The target is a MarR family winged helix-turn-helix transcriptional regulator from Streptomyces.

Target sequence: MTSRTTALDRLLTLAGRLTEVMERGMAERGLNRAQATLLMVLHHGGPTVQRGLSQALGVTPRHVTGLVDTLEAEGWVERRPHPTDRRASMVTLTTKGEAAVTTMNEERRNWAEQLFAKVPESELHTFIAILDTLDSCVAPKGEQPHCAS

Starting binder sequence: MRLRVSAEEIKRLLEERGLKVREVKIDEFGGEAFVAIQVEDNGYPRNVVVIATTDDAEEIVEQVLEAYRERLQ

Predicted starting complex, target first:
Amino acid sequence: MTSRTTALDRLLTLAGRLTEVMERGMAERGLNRAQATLLMVLHHGGPTVQRGLSQALGVTPRHVTGLVDTLEAEGWVERRPHPTDRRASMVTLTTKGEAAVTTMNEERRNWAEQLFAKVPESELHTFIAILDTLDSCVAPKGEQPHCAS
Amino acid sequence: MRLRVSAEEIKRLLEERGLKVREVKIDEFGGEAFVAIQVEDNGYPRNVVVIATTDDAEEIVEQVLEAYRERLQ
């Protein structure tokens, strides 16, 4: 077992654990990952027609309809009349939906503070630089990995 | 997905394409990279958001332009 192999194994293990914590936090609010992503699209983009959500999320219109129906039924979003096309509706965050996004962002910030609380700033800076280096070795989808970059 | 492209570079490229860009924000959440742009269109702000599928600045700009054109419809 090399130190490089040890580092890789620990990174994979930690990444898996962090992902589980994040997904559990979303599930405690009654949201899965697709639902939370849709709320984030609305948070950043404002009111959006369903075609715009389908495009942003990279999923079919039927899939978006299902997500929006569920989110509306649970009070996270609402449909409002489109200003110029009466056959279309704008999907908009409700007050509950806005609060959920705000809470998720606050919890992410607080968790980051706790996770790195005992890591000095210089070491955190170095850690980020290492992550950036490793990321350059992991190819975008459909490309071969290369570490010379 | 982590983006190596800055918000300032995306803003510059969009402005080269003729958009009047008020703001570009990049937020990474849940493993996704959200690129949110506020564009001024005839004095009115319009928000455009994409989830980046690449870390190439020109391709991200094309995602934004496509989303912007469809939002105007």
């Amino acid at each position: 077992m090399t130190s490089r192999t040890t580092a890789l194994d620990r990174l994979l293990t930690l990444a898996g654990r962090l992902t589980e914590v994040m997904e559990r936090g979303m599930a405690e609010r009654g949201l899965n990952r697709a639902q939370a992503t849709l709320l984030m699209v609305l948070h950043h983009g404002g009111p959006t027609v369903q075609r715009g959500l389908s495009q942003a999320l990279g999923v079919t219109p039927r899939h978006v309809t299902g997500l929006v129906d569920t989110l509306e039924a649970e009070g996270w979003v609402e449909r409002r009349p489109h200003p110029t096309d009466r056959r279309a509706s704008m999907v908009t965050l409700t007050t509950k939906g806005e609060a959920a996004v705000t809470t998720m962002n606050e919890e992410r910030r607080n968790w980051a503070e706790q996770l790195f609380a005992k890591v000095p700033e210089s070491e955190l800076h170095t850690f980020i630089a290492i992550l950036d280096t490793l990321d350059s070795c992991v190819a975008p989808k459909g490309e071969q990995p290369h570490c010379a970059s | 997905m982590r983006l190596r492209v800055s918000a300032e570079e995306i803003k510059r490229l969009l402005e080269e394409r003729g958009l009047k860009v008020r703001e570009v924000k990049i937020d990474e959440f849940g493993g996704e990279a959200f690129v949110a742009i506020q564009v001024e269109d005839n004095g009115y702000p319009r928000n455009v958001v994409v989830i980046a599928t690449t870390d190439d600045a020109e391709e991200i700009v094309e995602q934004v332009l496509e989303a912007y054109r469809e939002r105007l419809q």

All structures and binding effects described here are computational predictions, and none was measured in an experiment.

## Variant 1: F29Q

The swap F29Q makes predicted binding much weaker. In the starting design, F29 on the binder's first strand rests against the target's M40, M104 and R108. With glutamine there, the binder cannot be placed on the target with confidence. Two methionines and the long stem of an arginine make a good seat for an aromatic ring, and a polar amide probably cannot fill it. The starting design remains the current lead.

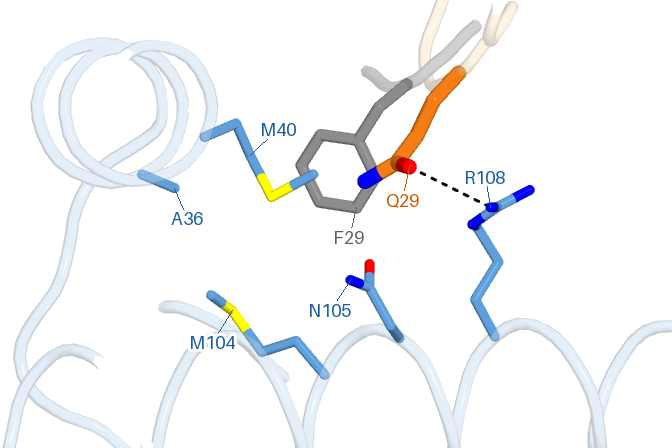
F29Q near target A36, M40, M104, N105 and R108, with the old side chain in gray, the new one in orange and the target's residues in blue. Each close-up shows one of several predicted models, with close polar atoms joined by dashes; the text counts only contacts that most of the models share.

## Variant 2: N47L

With N47L, the modelled interface deteriorates sharply. N47, on the binder's third strand, lies against target G45 at the end of a helix, whereas the leucine variant has no reliable docked position. Glycine leaves the nearby backbone exposed, so this spot may suit a side chain that can form hydrogen bonds better than a purely hydrophobic one. The swap is dropped.

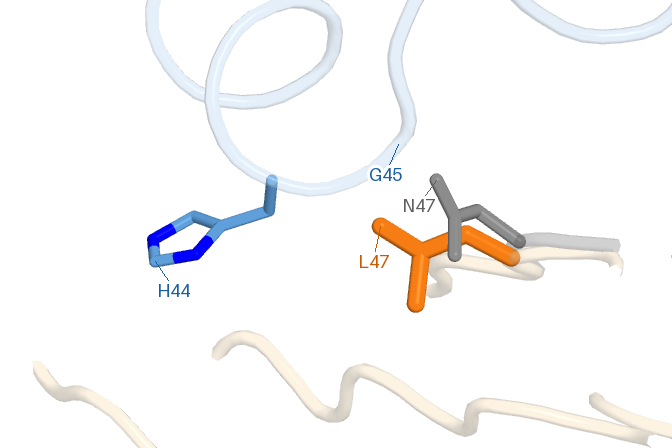
N47L beside target H44 and G45.

## Variant 3: N47R

Placing arginine at the same position, N47R, makes predicted binding stronger. R47 lies against target G45 just as the asparagine did, so the immediate contacts do not explain the gain. In later models, however, it also forms a hydrogen bond to the backbone of target H43. A long side chain with a hydrogen-bond donor at its tip plausibly suits the free carbonyls at a helix end. This variant becomes the current lead.

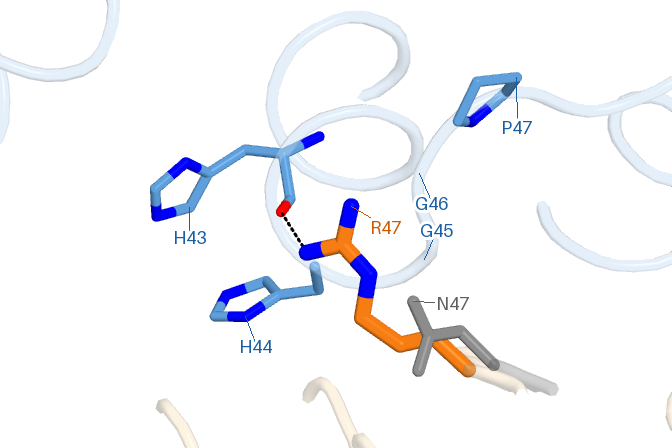
N47R with target H43, H44, G45, G46 and P47.

## Variant 4: R4N

Predicted binding is weaker after R4N. R4 sits in the binder's N-terminal loop and leans on target S136; in the starting model it also forms a salt bridge with target D135. The shorter, neutral asparagine keeps no consistent contact, which suggests that reach, charge or both matter beside this acidic stretch. Binder R71 picks up a hydrogen bond to the backbone of target G45, but that does not make up the difference, and R4 stays.

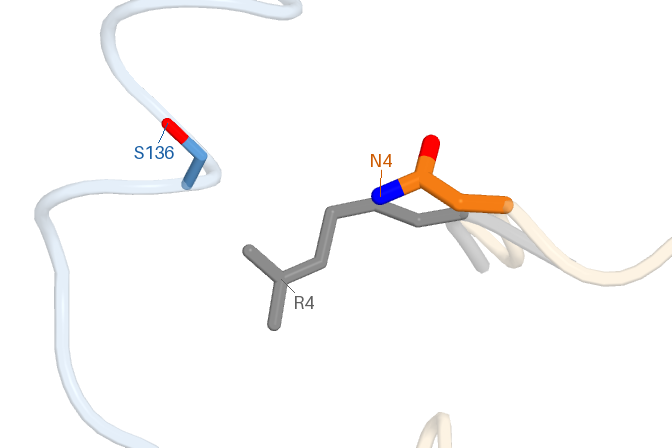
R4N next to target S136.

## Variant 5: G30M/G31W

The modelled interface improves with the double swap G30M/G31W. Both positions lie in the loop between the binder's first two strands. Before, G30 makes a backbone hydrogen bond to target R33, and G31 only grazes that residue. Now M30 nestles against target M22 and M26, while W31 lies against R33.

The loop gives up a hydrogen bond but covers more surface, which probably accounts for the gain. Methionine adapts well to a hydrophobic patch, and a tryptophan ring is a natural partner for arginine. Neither swap is tested alone, so the credit belongs to the pair, and both enter the current lead.

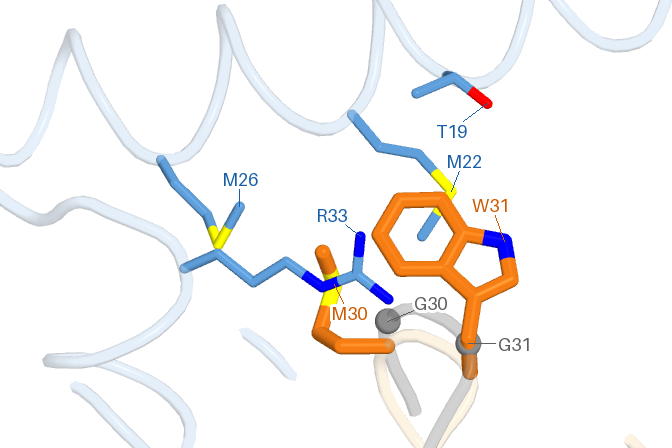
G30M/G31W with target T19, M22, M26 and R33.

## Variant 6: D27H/V49Q

Combining D27H/V49Q weakens predicted binding severely. In the current lead, D27 on the first strand lies against target H44, hydrogen-bonds to it and forms a salt bridge with target R108. Binder V49, on the third strand, fits against target V41, H44 and G45. After the swaps, no dependable model of the complex emerges. Histidine removes a negative charge and glutamine puts a polar group on a largely nonpolar spot, so either could be responsible. Neither is kept.

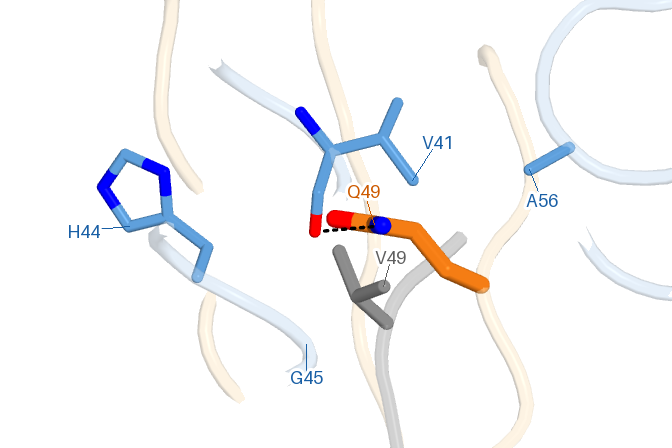
The V49Q swap of this pair, with target V41, H44, G45 and A56.

## Variant 7: M1H/D27T

M1H/D27T also brings a large deterioration in the modelled interface. Binder position 1 has no lasting contact with the target as either methionine or histidine. T27 still touches target H44, but it lacks both the hydrogen bond to that residue and the salt bridge to R108. The loss of the carboxylate is the likelier cause, although this pair does not isolate it. The current lead is unchanged.

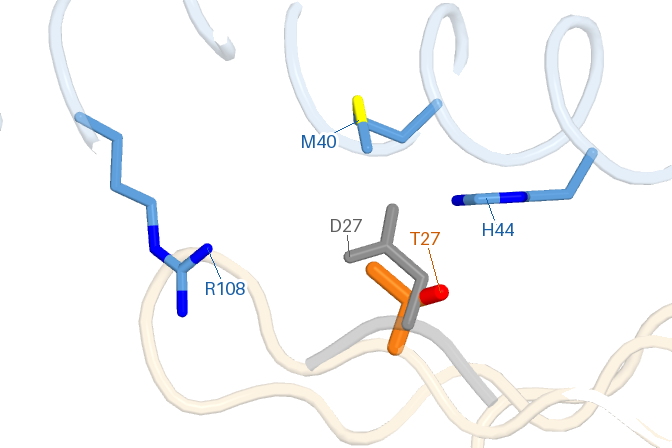
The D27T swap of this pair, with target M40, H44 and R108.

## Variant 8: A67V

A67V strengthens predicted binding. Position 67, in the binder's second helix, makes no regular contact with the target before or after the swap. The differences appear toward the C-terminus, where binder L72 gains a backbone-to-backbone hydrogen bond with target V49 and settles against target V49 and G52. Meanwhile, binder R71 loses its hydrogen bond to the backbone of target P47.

The effect therefore seems indirect, with the larger side chain perhaps adjusting how the helix sits and where the tail lands. V67 joins R47, M30 and W31 in the current lead.

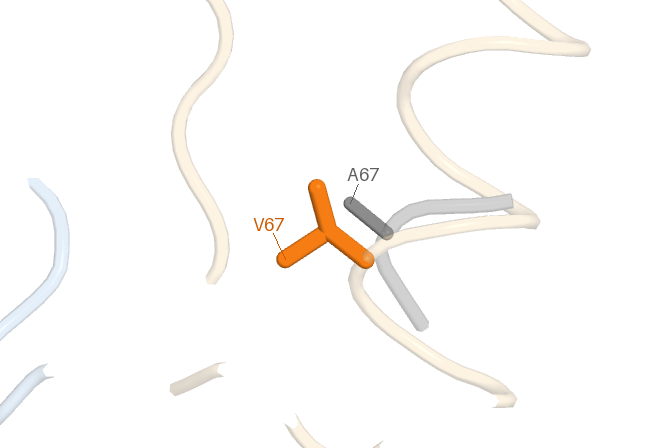
A67V, with no target residue close enough to be drawn.

## Variant 9: R71N

Under R71N, predicted binding is far weaker. R71, in the binder's tail, only brushes target H82, and N71 makes similarly faint contact with target T48 and V49. The larger change is that the binder shifts on the target. L72 loses its backbone bond and side-chain contact with target V49, and binder E66 loses a hydrogen bond to target Q55.

In the new position, binder I51 forms a backbone bond with target A56 and meets L57, while binder V67 meets Q55. These gains do not compensate. R71 may help set the arrangement of the tail despite touching so little, and it is retained.

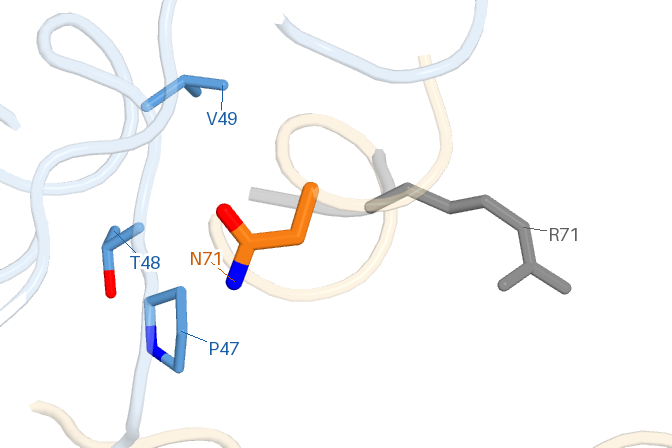
R71N near target P47, T48 and V49.

## Variant 10: V49A/I51L

V49A/I51L leaves the modelled interface about as good as before. On the binder's third strand, A49 keeps the contact with target H44 but no longer reaches V41 or G45. Where I51 touched target V41, L51 touches T37 and forms a backbone bond with A56.

Elsewhere, binder R4 reaches target V138 and P140, and binder E32 forms a salt bridge with target R33. Binder E66 loses its bond to Q55, and L72 loses its backbone bond with target V49 and its contact with G52. Gains and losses appear to cancel, and the pair is not adopted.

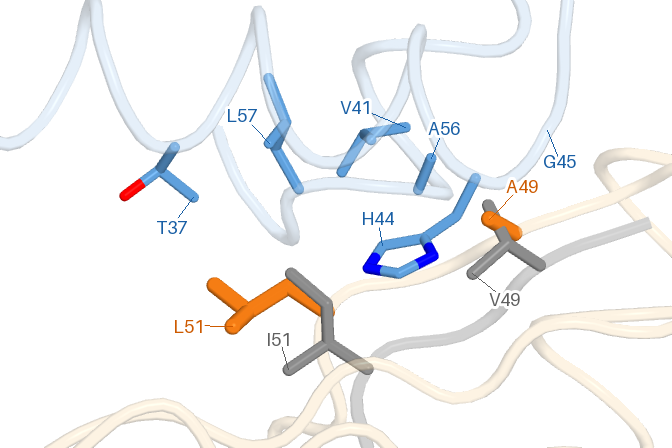
V49A/I51L with target T37, V41, H44, G45, A56 and L57.

## Variant 11: Q63H

Predicted binding is essentially unchanged by Q63H. Q63, in the binder's second helix, has no persistent partner on the target, and histidine only skims target Q55. Exchanging one polar side chain for another at the rim probably buries too little to matter. The current lead keeps Q63.

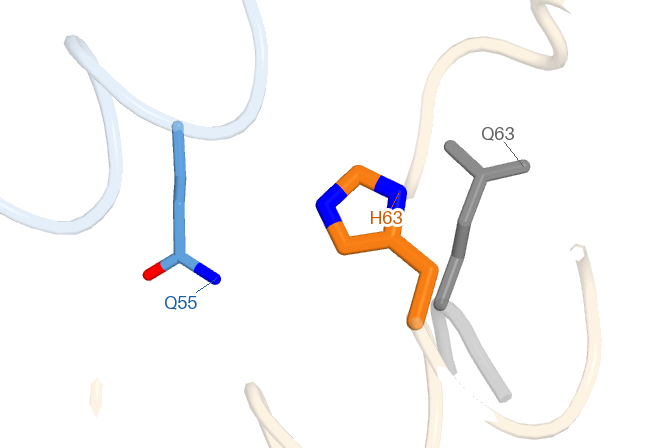
Q63H beside target Q55.

## Variant 12: V50I/R71N

The modelled interface deteriorates greatly with V50I/R71N. Binder V50, on the third strand, stays clear of the target, and I50 just grazes target A56. N71 trades the arginine's light touch on H82 for faint contacts with target T48, V49, G52 and H82.

As with R71N alone, binder L72 lets go of target V49 and E66 of Q55, while binder I51 and V67 engage target residues 55 to 57. R71N is probably enough to explain the result, and V50I does not rescue it. Both are discarded.

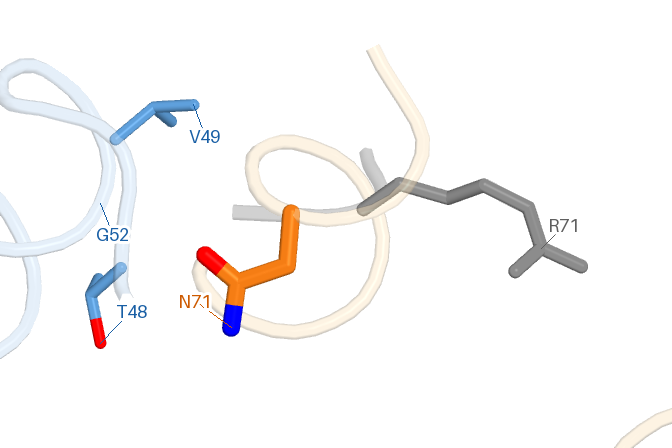
The R71N swap of this pair, with target T48, V49 and G52.

## Variant 13: F34I

F34I causes a steep fall in predicted binding. From the binder's second strand, F34 spans target T37, M40, V41 and H44 along one face of a helix. Isoleucine reaches only M40 and H44. Binder R47 also loses its bond to the H43 backbone, and binder Q73 loses its hold on target G45 and T48, although new contacts form with target A56 and V138. Hydrophobicity alone seems insufficient here, and the breadth of the ring is likely what counts. F34 stays.

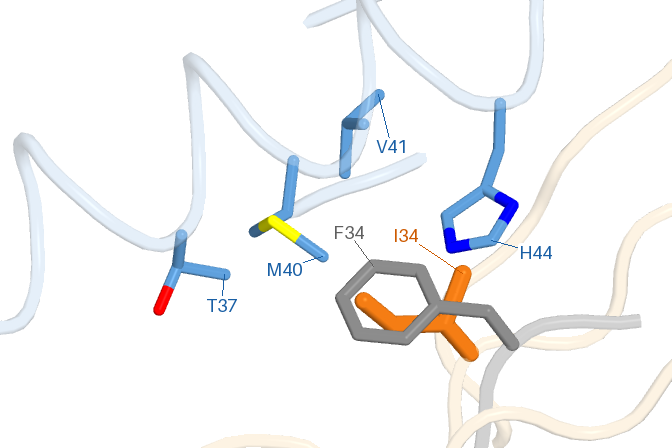
F34I against target T37, M40, V41 and H44.

## Variant 14: D27E

With D27E, predicted binding becomes much weaker. Glutamate keeps the negative charge and still touches target H44, yet the hydrogen bond to H44 and the salt bridge to R108 both disappear. Nearby, binder E28 loses its backbone bond to R108, binder A36 parts from H44, and R47 releases the H43 backbone. New contacts with target residues 55 to 57 do not offset this.

One extra methylene apparently puts the carboxylate out of position. Together with the histidine and threonine variants, this suggests the site needs both the charge and the length of aspartate, which is retained.

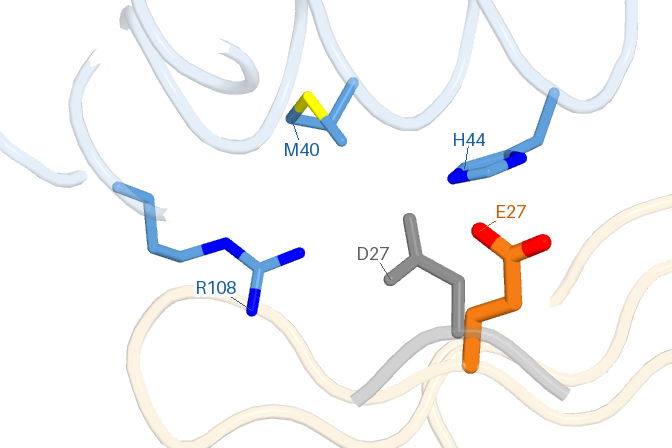
D27E with target M40, H44 and R108.

## Variant 15: R47T

The swap R47T makes the modelled interface deteriorate. R47 hydrogen-bonds to the backbone of target H43 and lies against G45, whereas threonine makes only glancing contact with H44 and G45. Binder D55 also ends up close to target E143, which carries the same charge. Threonine is polar but probably too short to reach the carbonyl, in keeping with arginine's advantage over asparagine and leucine. The current lead keeps R47.

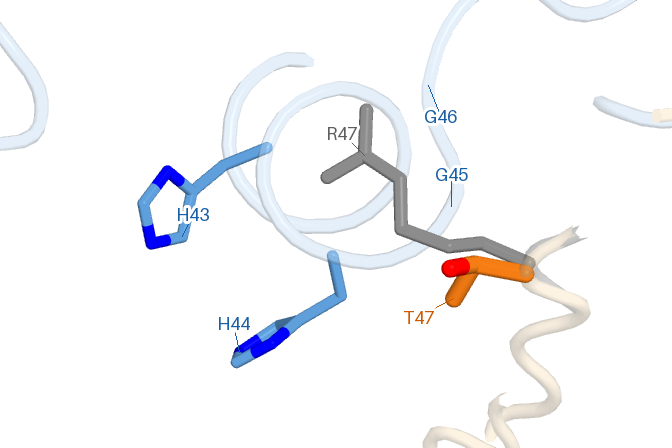
R47T near target H43, H44, G45 and G46.

## Variant 16: E70A

E70A makes no appreciable difference to predicted binding. E70, in the binder's second helix, forms a salt bridge with target R51, which alanine hardly reaches. A salt bridge open to solvent often gains little over the hydration of its two charges, and that may be the case here. The swap is not carried forward.

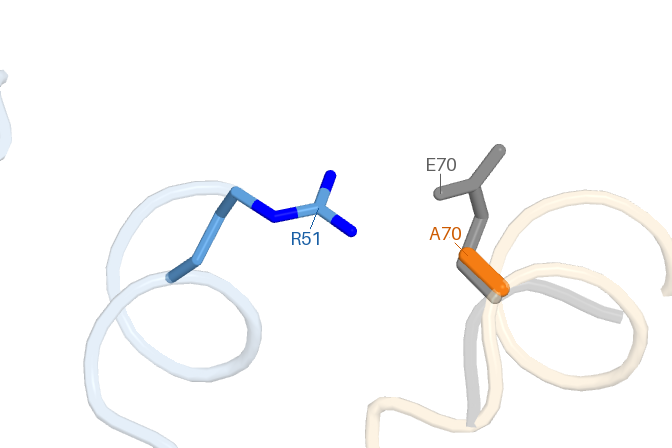
E70A opposite target R51.

## Variant 17: V49F

Predicted binding drops markedly with V49F. The phenylalanine keeps the valine's contacts with target V41, H44 and G45 and adds A56, while binder I51 gains contact with A56 and L57. However, binder L72 comes away from the target's own V49, and Q73 from G45. The ring may be too bulky for this space, displacing the tail as it wedges in. The binder keeps its valine.

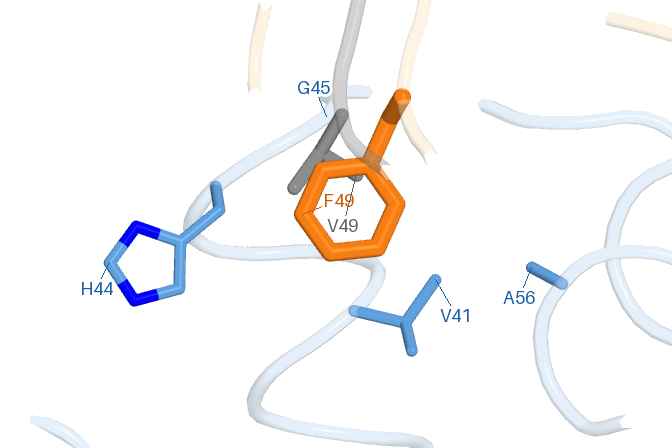
V49F with target V41, H44, G45 and A56.

## Variant 18: R71N/L72V

After R71N/L72V, the modelled interface is far poorer. Neither new tail residue holds on to the target, so R71's brush with H82 is gone, along with L72's backbone bond to target V49 and its contacts with V49 and G52. Binder E66 and Q73 lose their hydrogen bonds too, and binder I51 and V67 again engage target residues 55 to 57. Since R71N is heavily penalized by itself, the share due to L72V is unknown. Neither swap is kept.

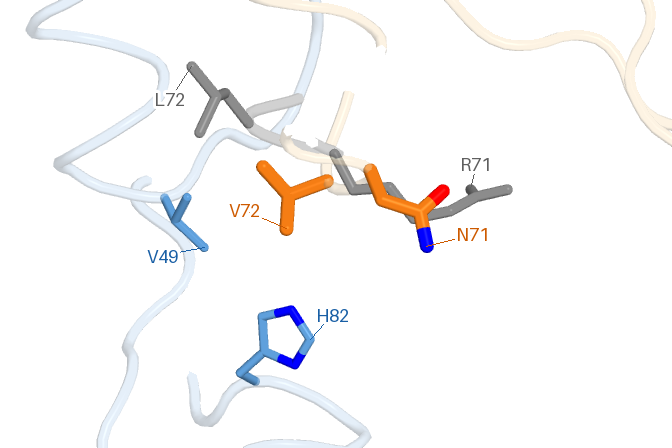
R71N/L72V near target V49 and H82, with the old binder laid onto the new pose.

## The resulting design

The best design overall is variant 8, which carries G30M/G31W/N47R/A67V. Its complex is modelled with confidence, and its predicted binding is much stronger than that of the starting design.

Final binder sequence: MRLRVSAEEIKRLLEERGLKVREVKIDEFMWEAFVAIQVEDNGYPRRVVVIATTDDAEEIVEQVLEVYRERLQ

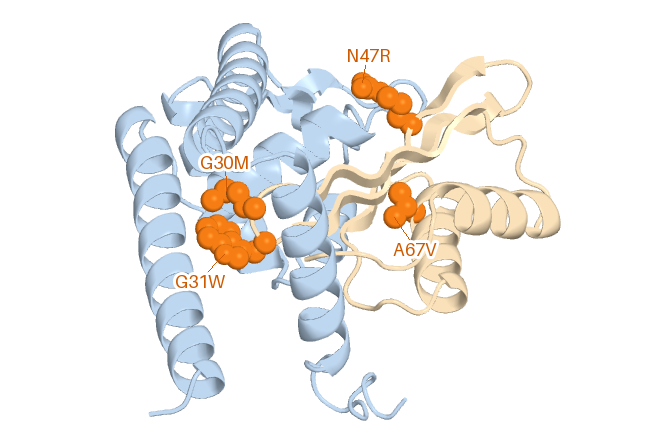
The whole final complex, with the target in pale blue, the binder in pale orange and the side chains that differ from the start as orange spheres.

## What this target wants from a binder

The predictions favor a binder whose strands cover the target helix from T37 to G45. Aromatic rings suit binder positions 29 and 34, one against M40, M104 and R108 and the other across T37, M40, V41 and H44. Position 27 calls for aspartate to link H44 and R108, and position 49 suits a compact hydrophobic residue such as valine.

Around that core, the models prefer arginine at 47 for the helix end and at 4 beside target D135 and S136. Methionine and tryptophan together at 30 and 31 extend the interface over target T19, M22, M26 and R33. Valine at 67 and arginine at 71 appear to help indirectly, by positioning the tail so that L72 meets target V49. Positions 63 and 70 tolerate the swaps tried.

The predictions argue against a polar residue at 29, a smaller hydrophobic one at 34, leucine or threonine at 47, a bulky ring at 49, asparagine at 4 or 71, and even the conservative glutamate at 27. New contacts near target A56 are no sign of progress in themselves, since they repeatedly come at the expense of contacts elsewhere.